User: Which surface does this minibinder cover on its target, a DUF3291 domain-containing protein from Robiginitomaculaceae?

Target: MRGYDLAELNIAEAIYPMDDVRMDGFTSRIDAVNALADRADGFVWRLIDDNSELGGALSLRPFPNPNMLVNMSVWQDVQSLYDFVYKTVHTKVMDGKPAWFSHLKSHSTVMWWVPIGHVPSLEEAKEKLALLDNIGPSKDAFSFEQAFTANAKPLIWTAPEKDCA

Starting binder: STEEEQQIMLLLRMLLMIVAIANAGDDGGVILTPERKKDIYEFLKEVIKDYPDNPDIVKKAKQVIEVLKW

Computed backbone of the complex, before any changes:
């Protein structure tokens, strides 16, 4: 029985400004990626900048770094998000992504459960990312390496301990 | 590793999360049917076959297989 949806924020630091020709490969493909999400089973919602000329959320600048981009979506469960990502990988819609983004030292993905019908705000998502960065994975904010169920039960698959006494 | 290998690692990390949620039962809201478990297992075998020289990928894929309880 589901009472929660999965919210996910992804951040990425663009190497070049969005109006730089070296980003055209990325900016020209984002509408196709968003269209795949819109049709995906288990998709609930995604962040869209109503005033955007770039499509999606690409014009939003919630962080001081002007090259820090955000993408946020809500899915019925992790399996639905996985199936969408799997499809984008196999159709190669975003071929060439590493040429556009730098590697971040901090977490680039945060997930959390929201009650069904809740639409997360960007301020909510920033708080979740900060929580993950400040105290690590918890019932309130997590990433792929250490996750939690909607009922705050920690999931035991992180194998850093197969050599623990 | 290459762009392709980074995408495969993302998929493997997500699969581990999915299987762990399913193993937690009703708490996670994910139910893996036998058919879905078989599909996951076959994908993991293909990953190991296709990326034999990437030890991180092979290790993660084997970890998912172990947790899957196939």
């Amino acid at each position: 029985m589901r009472g929660y949806d999965l919210a996910e924020l992804n951040i990425a630091e663009a190497i070049y400004p969005m109006d730089d020709v070296r980003m055209d490969g990325f900016t020209s493909r984002i509408d196709a990626v968003n269209a795949l999400a819109d049709r995906a089973d288990g998709f609930v919602w995604r962040l869209i900048d109503d005033n955007s000329e770039l499509g999606g959320a690409l014009s939003l600048r919630p962080f001081p770094n002007p090259n820090m981009l955000v993408n946020m979506s809500v899915w019925q469960d992790v399996q639905s998000l996985y199936d969408f990502v799997y499809k984008t990988v196999h159709t190669k819609v975003m071929d060439g992504k590493p040429a556009w983004f730098s590697h971040l030292k901090s977490h680039s993905t945060v997930m959390w459960w929201v009650p069904i019908g809740h639409v997360p705000s960007l301020e909510e998502a920033k708080e979740k990312l900060a929580l993950l960065d400040n105290i690590g994975p918890s019932k309130d904010a997590f990433s792929f390496e250490q996750a939690f169920t909607a009922n705050a039960k920690p999931l035991i698959w992180t194998a850093p301990e197969k050599d623990c006494a | 590793s290459t762009e392709e290998e980074q995408q495969i690692m993302l998929l493997l990390r997500m699969l581990l999360m999915i299987v762990a949620i399913a193993n937690a039962g009703d708490d996670g809201g994910v139910i893996l049917t036998p058919e879905r478990k078989k599909d996951i297992y076959e994908f993991l075998k293909e990953v190991i076959k296709d990326y034999p020289d990437n030890p991180d990928i092979v290790k993660k894929a084997k970890q998912v297989i172990e947790v899957l309880k196939w």

Reply: It covers a largely hydrophobic surface, including helical residues Val78, Tyr82, Val85 and Tyr86 and loop residues Phe144, Leu155 and Trp157. The binder's first helix makes most of the contacts. Here, residues numbered up to 70 are the binder's, and higher ones are the target's. All structures and binding effects are computed predictions, with no experimental measurements behind them.

User: What happens with phenylalanine in place of both Leu11 and Met17?

Reply: Predicted binding is much weaker, so the start remains the working design. On the first helix, Leu11 normally nestles among the target's Tyr82, Val85, Tyr86 and Val89, while Met17 reaches Val78, Met111 and Phe144. The rings may be too bulky, but the mutant cannot be placed reliably.

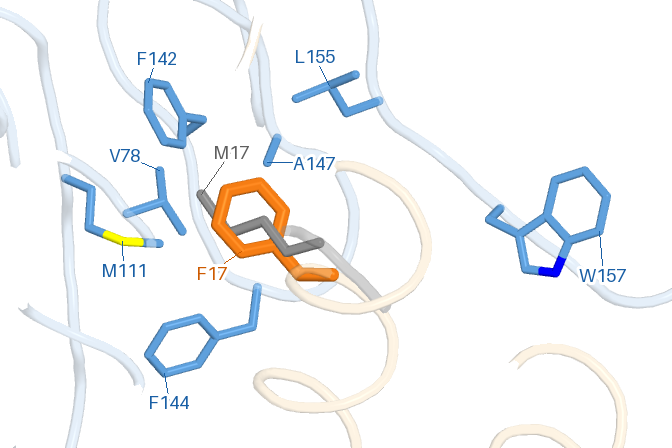
Phenylalanine in place of Met17 near target Val78, Met111 and Phe144, with the old side chain gray, the new one orange and target residues blue. Here and below, any dashes link polar atoms that lie close in one sampled model; some don't hold up in repeat predictions, and the text doesn't count them.

User: And alanine in place of Leu15, with methionine in place of Ile21?

Reply: Predicted affinity increases greatly, and both enter the working design. Ala15 only grazes the target's Tyr82, which leucine lay against, while Met21 keeps isoleucine's contacts with Val78 and Leu155. Binder Asp27 loses its salt bridge to Lys153. The first helix may fit more comfortably, though the contacts do not explain the gain.

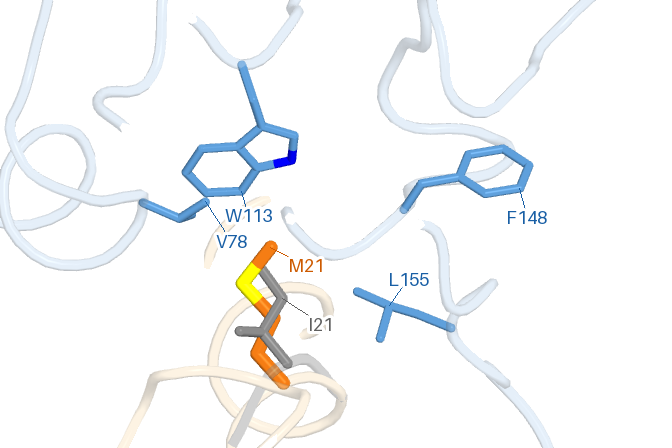
Methionine in place of Ile21, beside target Val78, Trp113 and Leu155.

User: What about phenylalanine in place of Met17 and glutamate in place of Ala20?

Reply: The pair is predicted to impair binding severely. Phe17 loses methionine's contacts with target Met111 and Trp157. Ala20 sits against Leu155 and Trp157, whereas Glu20 merely brushes Ile156, and the binder shifts. A rigid ring, a charge or both may fit this nonpolar patch poorly.

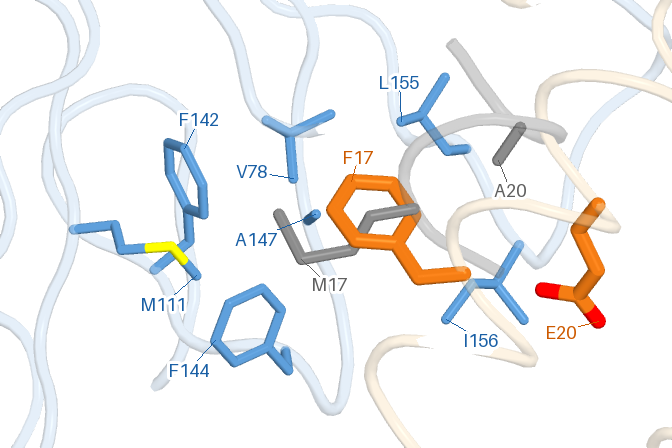
Phenylalanine and glutamate in place of Met17 and Ala20, with target Met111, Phe144, Leu155 and Ile156.

User: How does tryptophan in place of Phe43 fare?

Reply: Predicted affinity decreases. From the second helix, Phe43 touches the target's Tyr86 and His90; tryptophan keeps only Tyr86, suggesting that the larger ring fits less well. Binder Glu3 gains a backbone hydrogen bond to Gly96 but also approaches the like-charged Asp95.

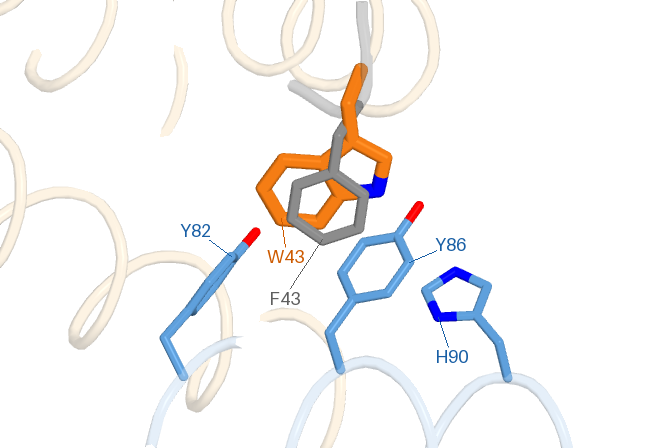
Tryptophan in place of Phe43, near target Tyr82, Tyr86 and His90.

User: In the binder's loop, what do isoleucine in place of Gly28 and leucine in place of Val30 do?

Reply: They make predicted binding weaker. Position 28 trades a glancing contact with target Thr149 for one with Trp113, and Leu30 meets Gln79 more fully than valine does, but binder Phe43 loses His90. The loop may need glycine's flexibility, although neither substitution is isolated.

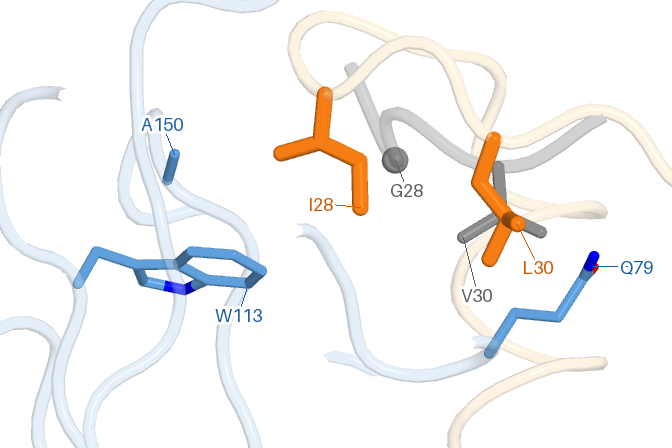
Isoleucine and leucine in place of Gly28 and Val30, near target Gln79 and Trp113, with the old binder laid onto the new pose.

User: What about aspartate in place of Ala24?

Reply: Predicted binding is stronger, and Asp24 joins the working design. Alanine, late in the first helix, already touches the target's Lys153. Aspartate keeps that contact and adds a salt bridge, the likely source of the gain. Binder Met17 also picks up Phe142.

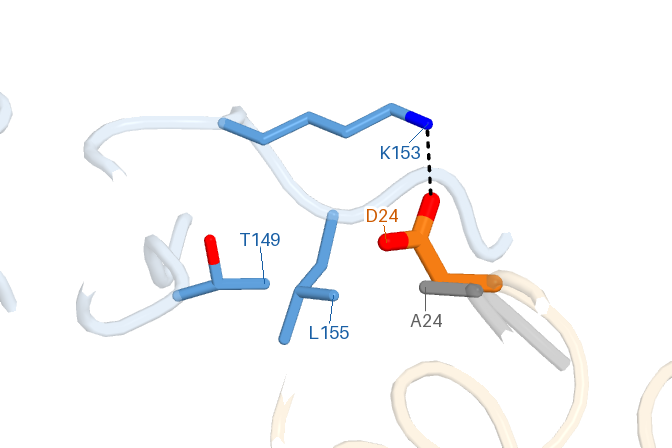
Aspartate in place of Ala24, with target Thr149, Lys153 and Leu155.

User: And glutamine in place of Arg13, with lysine in place of Leu16?

Reply: Predicted affinity decreases sharply. Gln13 still touches target Phe144 but gives up arginine's salt bridge to Glu145. Lys16 stays against Trp157, while binder Gln63 loses its hydrogen bond to that residue's backbone. Lysine may cover the aromatic ring less favorably than leucine, but the two effects cannot be separated.

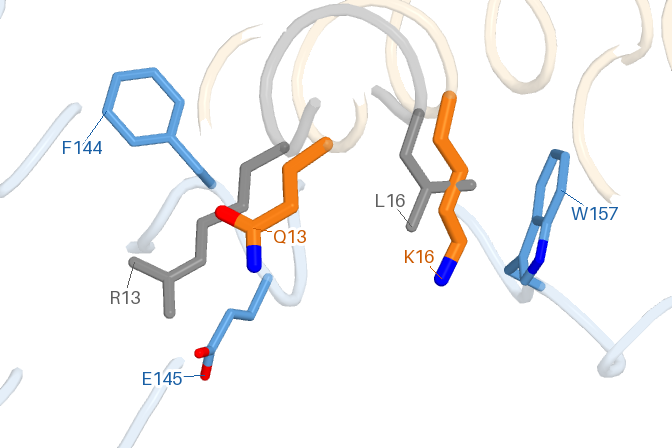
Glutamine and lysine in place of Arg13 and Leu16, beside target Phe144, Glu145 and Trp157.

User: What comes of threonine in place of Leu11, tyrosine in place of Met21 and leucine in place of Phe43?

Reply: This mutant's predicted binding is far weaker. It alters Leu11 at the target's helical patch, Met21 against Trp113 and Leu155, and Phe43 against Tyr86. No dependable arrangement of the complex emerges, so the new contacts and each substitution's share are unknown.

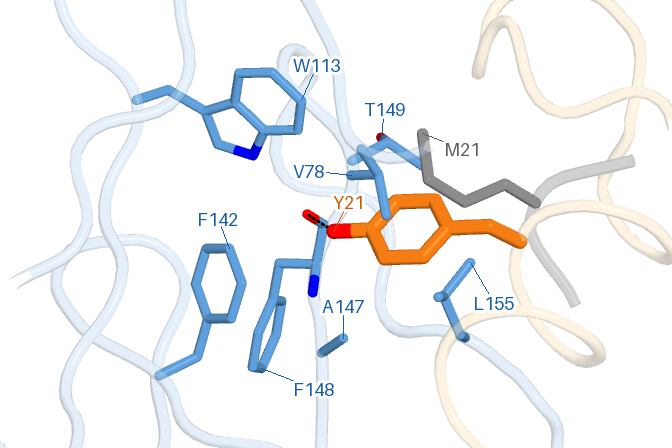
Tyrosine in place of Met21, near target Val78, Trp113 and Leu155.

User: How about tryptophan in place of Arg13 and glutamine in place of Trp70?

Reply: Predicted affinity is essentially unchanged, and neither is kept. Trp13 lacks the salt bridge but lies against target Phe144, Glu145 and Trp157. At the binder's end, Gln70 leaves Trp157 and skims the residues just beyond it. The new aromatic contact may offset these losses.

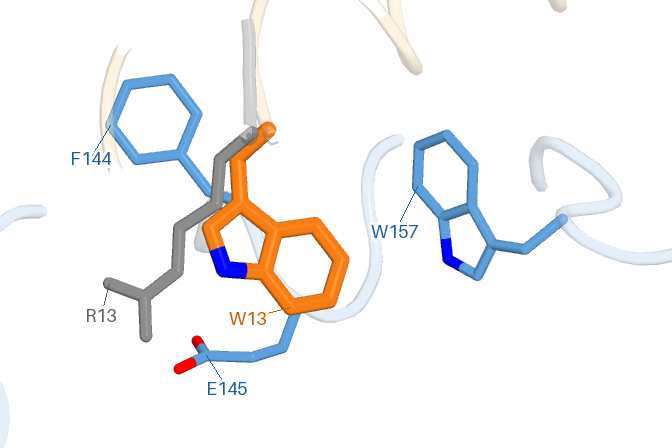
Tryptophan in place of Arg13, with target Phe144, Glu145 and Trp157.

User: And phenylalanine in place of Gln7?

Reply: Predicted binding stays about the same, so Gln7 remains. The ring, early in the first helix, keeps target Val89 and adds Met94. Elsewhere, binder Glu3 gains a backbone hydrogen bond and Gln63 loses one. Extra contact at this edge appears to bring little net benefit.

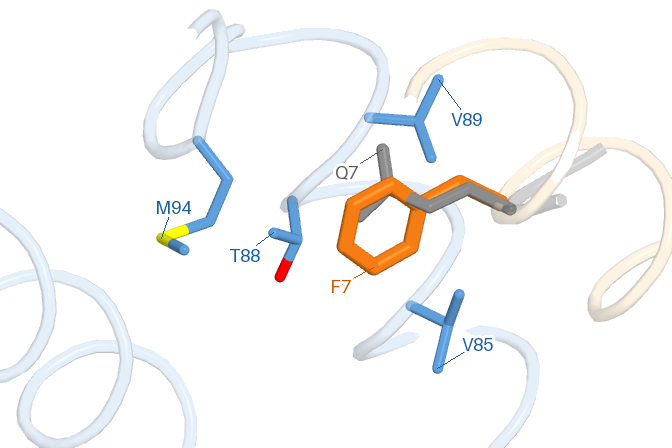
Phenylalanine in place of Gln7, near target Val89 and Met94.

User: What happens with asparagine in place of Leu11 and glutamine in place of Leu16?

Reply: Together they are predicted to impair binding greatly. The leucines cover the target's helical patch and Trp157, respectively, and without them the binder's placement is uncertain. Polar amides are probably poor substitutes, since burying them without hydrogen-bond partners is costly.

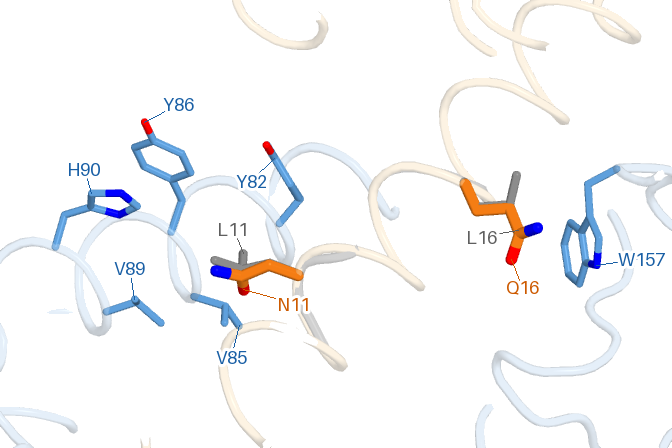
Asparagine and glutamine in place of Leu11 and Leu16, laid onto the earlier pose near target Tyr82, Tyr86 and Trp157.

User: What about arginine in place of Leu11, on its own?

Reply: Predicted affinity decreases steeply. Leucine's snug contacts with the target's tyrosines and valines give way to a complex too uncertain to interpret. This mutant isolates position 11, suggesting that its hydrophobic site cannot accommodate a long, charged side chain.

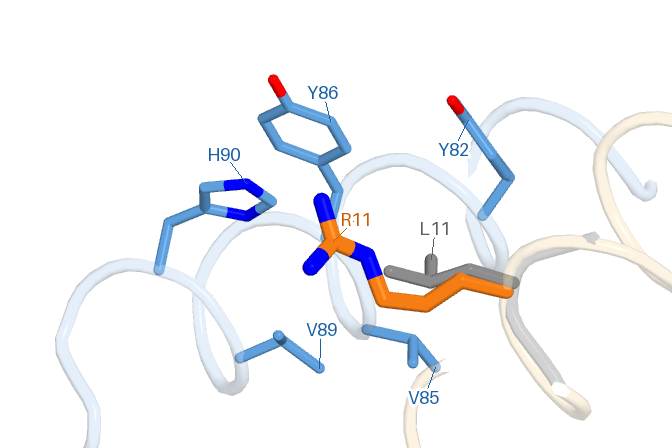
Arginine in place of Leu11, laid onto the earlier pose among target Tyr82, Val85, Tyr86 and Val89.

User: And tyrosine in place of Gln7, phenylalanine in place of Leu11 and threonine in place of Asp24?

Reply: Predicted binding is much weaker. Tyr7 adds a hydrogen bond to target Thr88, and Phe11 keeps leucine's partners, but Thr24 loses the Lys153 salt bridge. Binder Leu10 also parts from Val85. The missing charge and crowding at position 11 could both contribute.

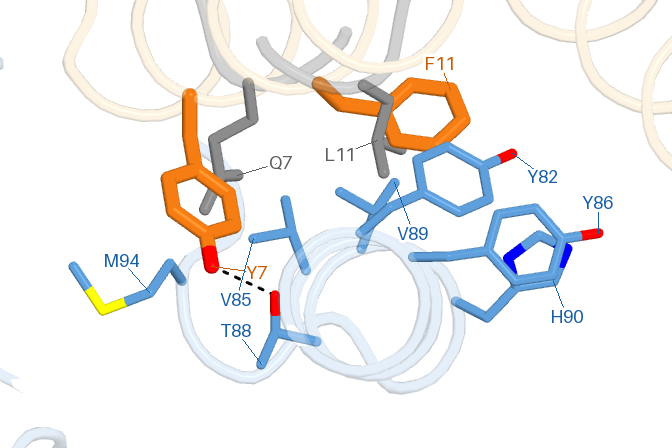
Phenylalanine and tyrosine in place of Leu11 and Gln7, with target Tyr82, Tyr86, Thr88 and Val89.

User: How does lysine in place of Arg36 compare?

Reply: It is predicted to impair binding. From the second helix, either residue forms a salt bridge with the target's Asp83, but only arginine also rests against Gln79. Its broad, flat tip seems to offer something beyond charge.

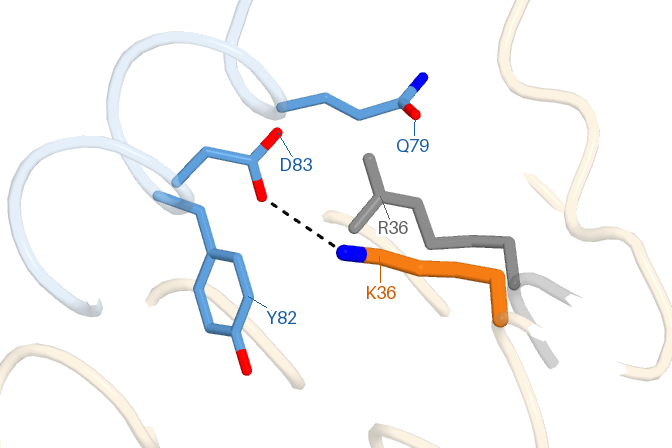
Lysine in place of Arg36, near target Gln79, Tyr82 and Asp83.

User: What about methionine in place of Ile18, glutamate in place of Asp24 and glutamine in place of Trp70?

Reply: Predicted affinity increases, and the working design takes all three. Met18 keeps isoleucine's contacts with target Val78, Gln79 and Tyr82. Glu24 retains the Lys153 salt bridge and reaches Leu155, while Gln70 lets go of Trp157. Binder Asp27 regains its bridge to Lys153 and Arg36 hydrogen-bonds to Gln79, though some contacts elsewhere disappear. Methionine's flexibility and glutamate's reach may help, but the credit belongs to the combination.

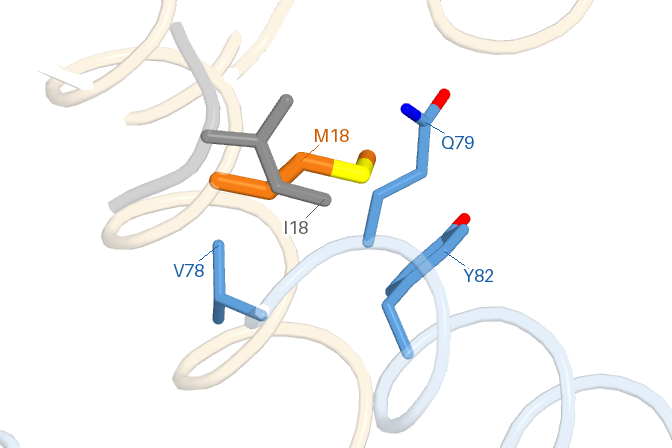
Methionine in place of Ile18, beside target Val78, Gln79 and Tyr82.

User: And methionine in place of Arg13, arginine in place of Ala20 and glycine in place of Asp27?

Reply: Predicted binding is far weaker. Met13 keeps target Phe144. Arg20 hydrogen-bonds to the Ile156 backbone but loses alanine's contact with Leu155, and Gly27 gives up both a hydrogen bond to Asn151 and the Lys153 salt bridge. Bulk at position 20 and the lost loop contacts are plausible causes.

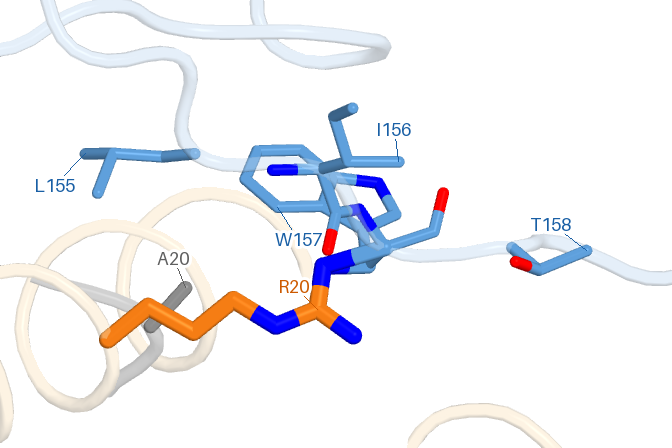
Arginine in place of Ala20, near target Leu155, Ile156 and Trp157.

User: What do lysine in place of Ala20, glutamine in place of Arg36 and glutamate in place of Gln63 do?

Reply: They are predicted to impair binding heavily. Lys20 loses target Leu155 and Trp157, Gln36 loses the Asp83 salt bridge, and Glu63, on the third helix, drops already faint contacts. The binder shifts, taking Leu16 off Trp157. A long side chain at position 20 may again contribute.

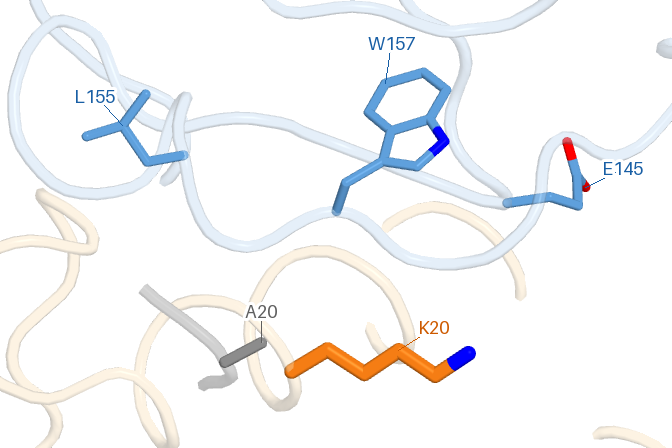
Lysine in place of Ala20, with target Glu145, Leu155 and Trp157.

User: How about serine in place of Leu10, isoleucine in place of Met21 and valine in place of Gln63?

Reply: Predicted affinity decreases. Ser10 lacks leucine's contacts with target Val85 and Phe144, Ile21 keeps Val78 and Leu155 but misses Trp113, and Val63 has no lasting partner. Reduced hydrophobic coverage is a reasonable explanation.

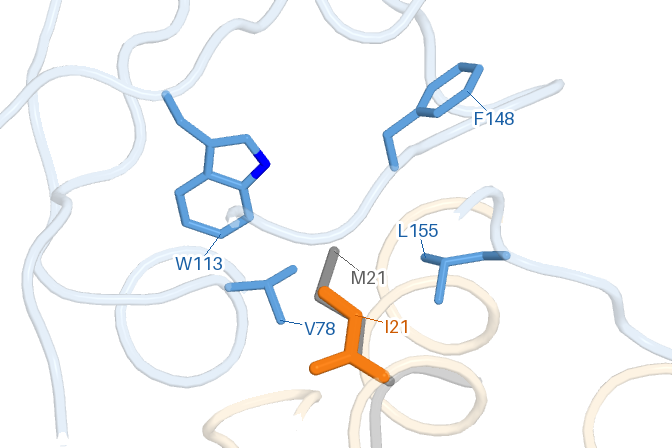
Isoleucine in place of Met21, near target Val78, Trp113 and Leu155.

User: Which design comes out best overall?

Reply: The one carrying Ala15, Met18, Met21, Glu24 and Gln70, whose predicted binding is much stronger than the start's.

Its sequence: STEEEQQIMLLLRMALMMVAMANEGDDGGVILTPERKKDIYEFLKEVIKDYPDNPDIVKKAKQVIEVLKQ

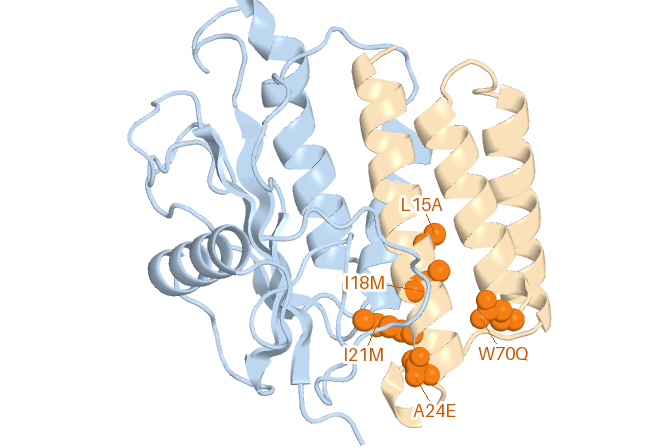
The whole final complex, with the target pale blue, the binder pale orange and side chains that differ from the start as orange spheres.

User: What does this target want from a binder?

Reply: The predictions favor a helix with an aliphatic face: Leu10, Leu11 and Met14 over the target's Tyr82, Val85 and Phe144 region, flexible methionines at 17, 18 and 21 around Val78, and Leu16 against Trp157. Small alanines suit positions 15 and 20. Of these, only Leu11 is varied alone, and Met14 is never varied.

Around that core, they favor acidic residues at 24 and 27 facing target Lys153, arginine at 36 for Asp83 and Gln79, and phenylalanine at 43 for Tyr86 and His90. They argue against replacing Leu11, especially with a charge. Combinations with a ring at 17, a polar residue at 16 or a long, charged residue at 20 also fare poorly, even when they add contacts elsewhere.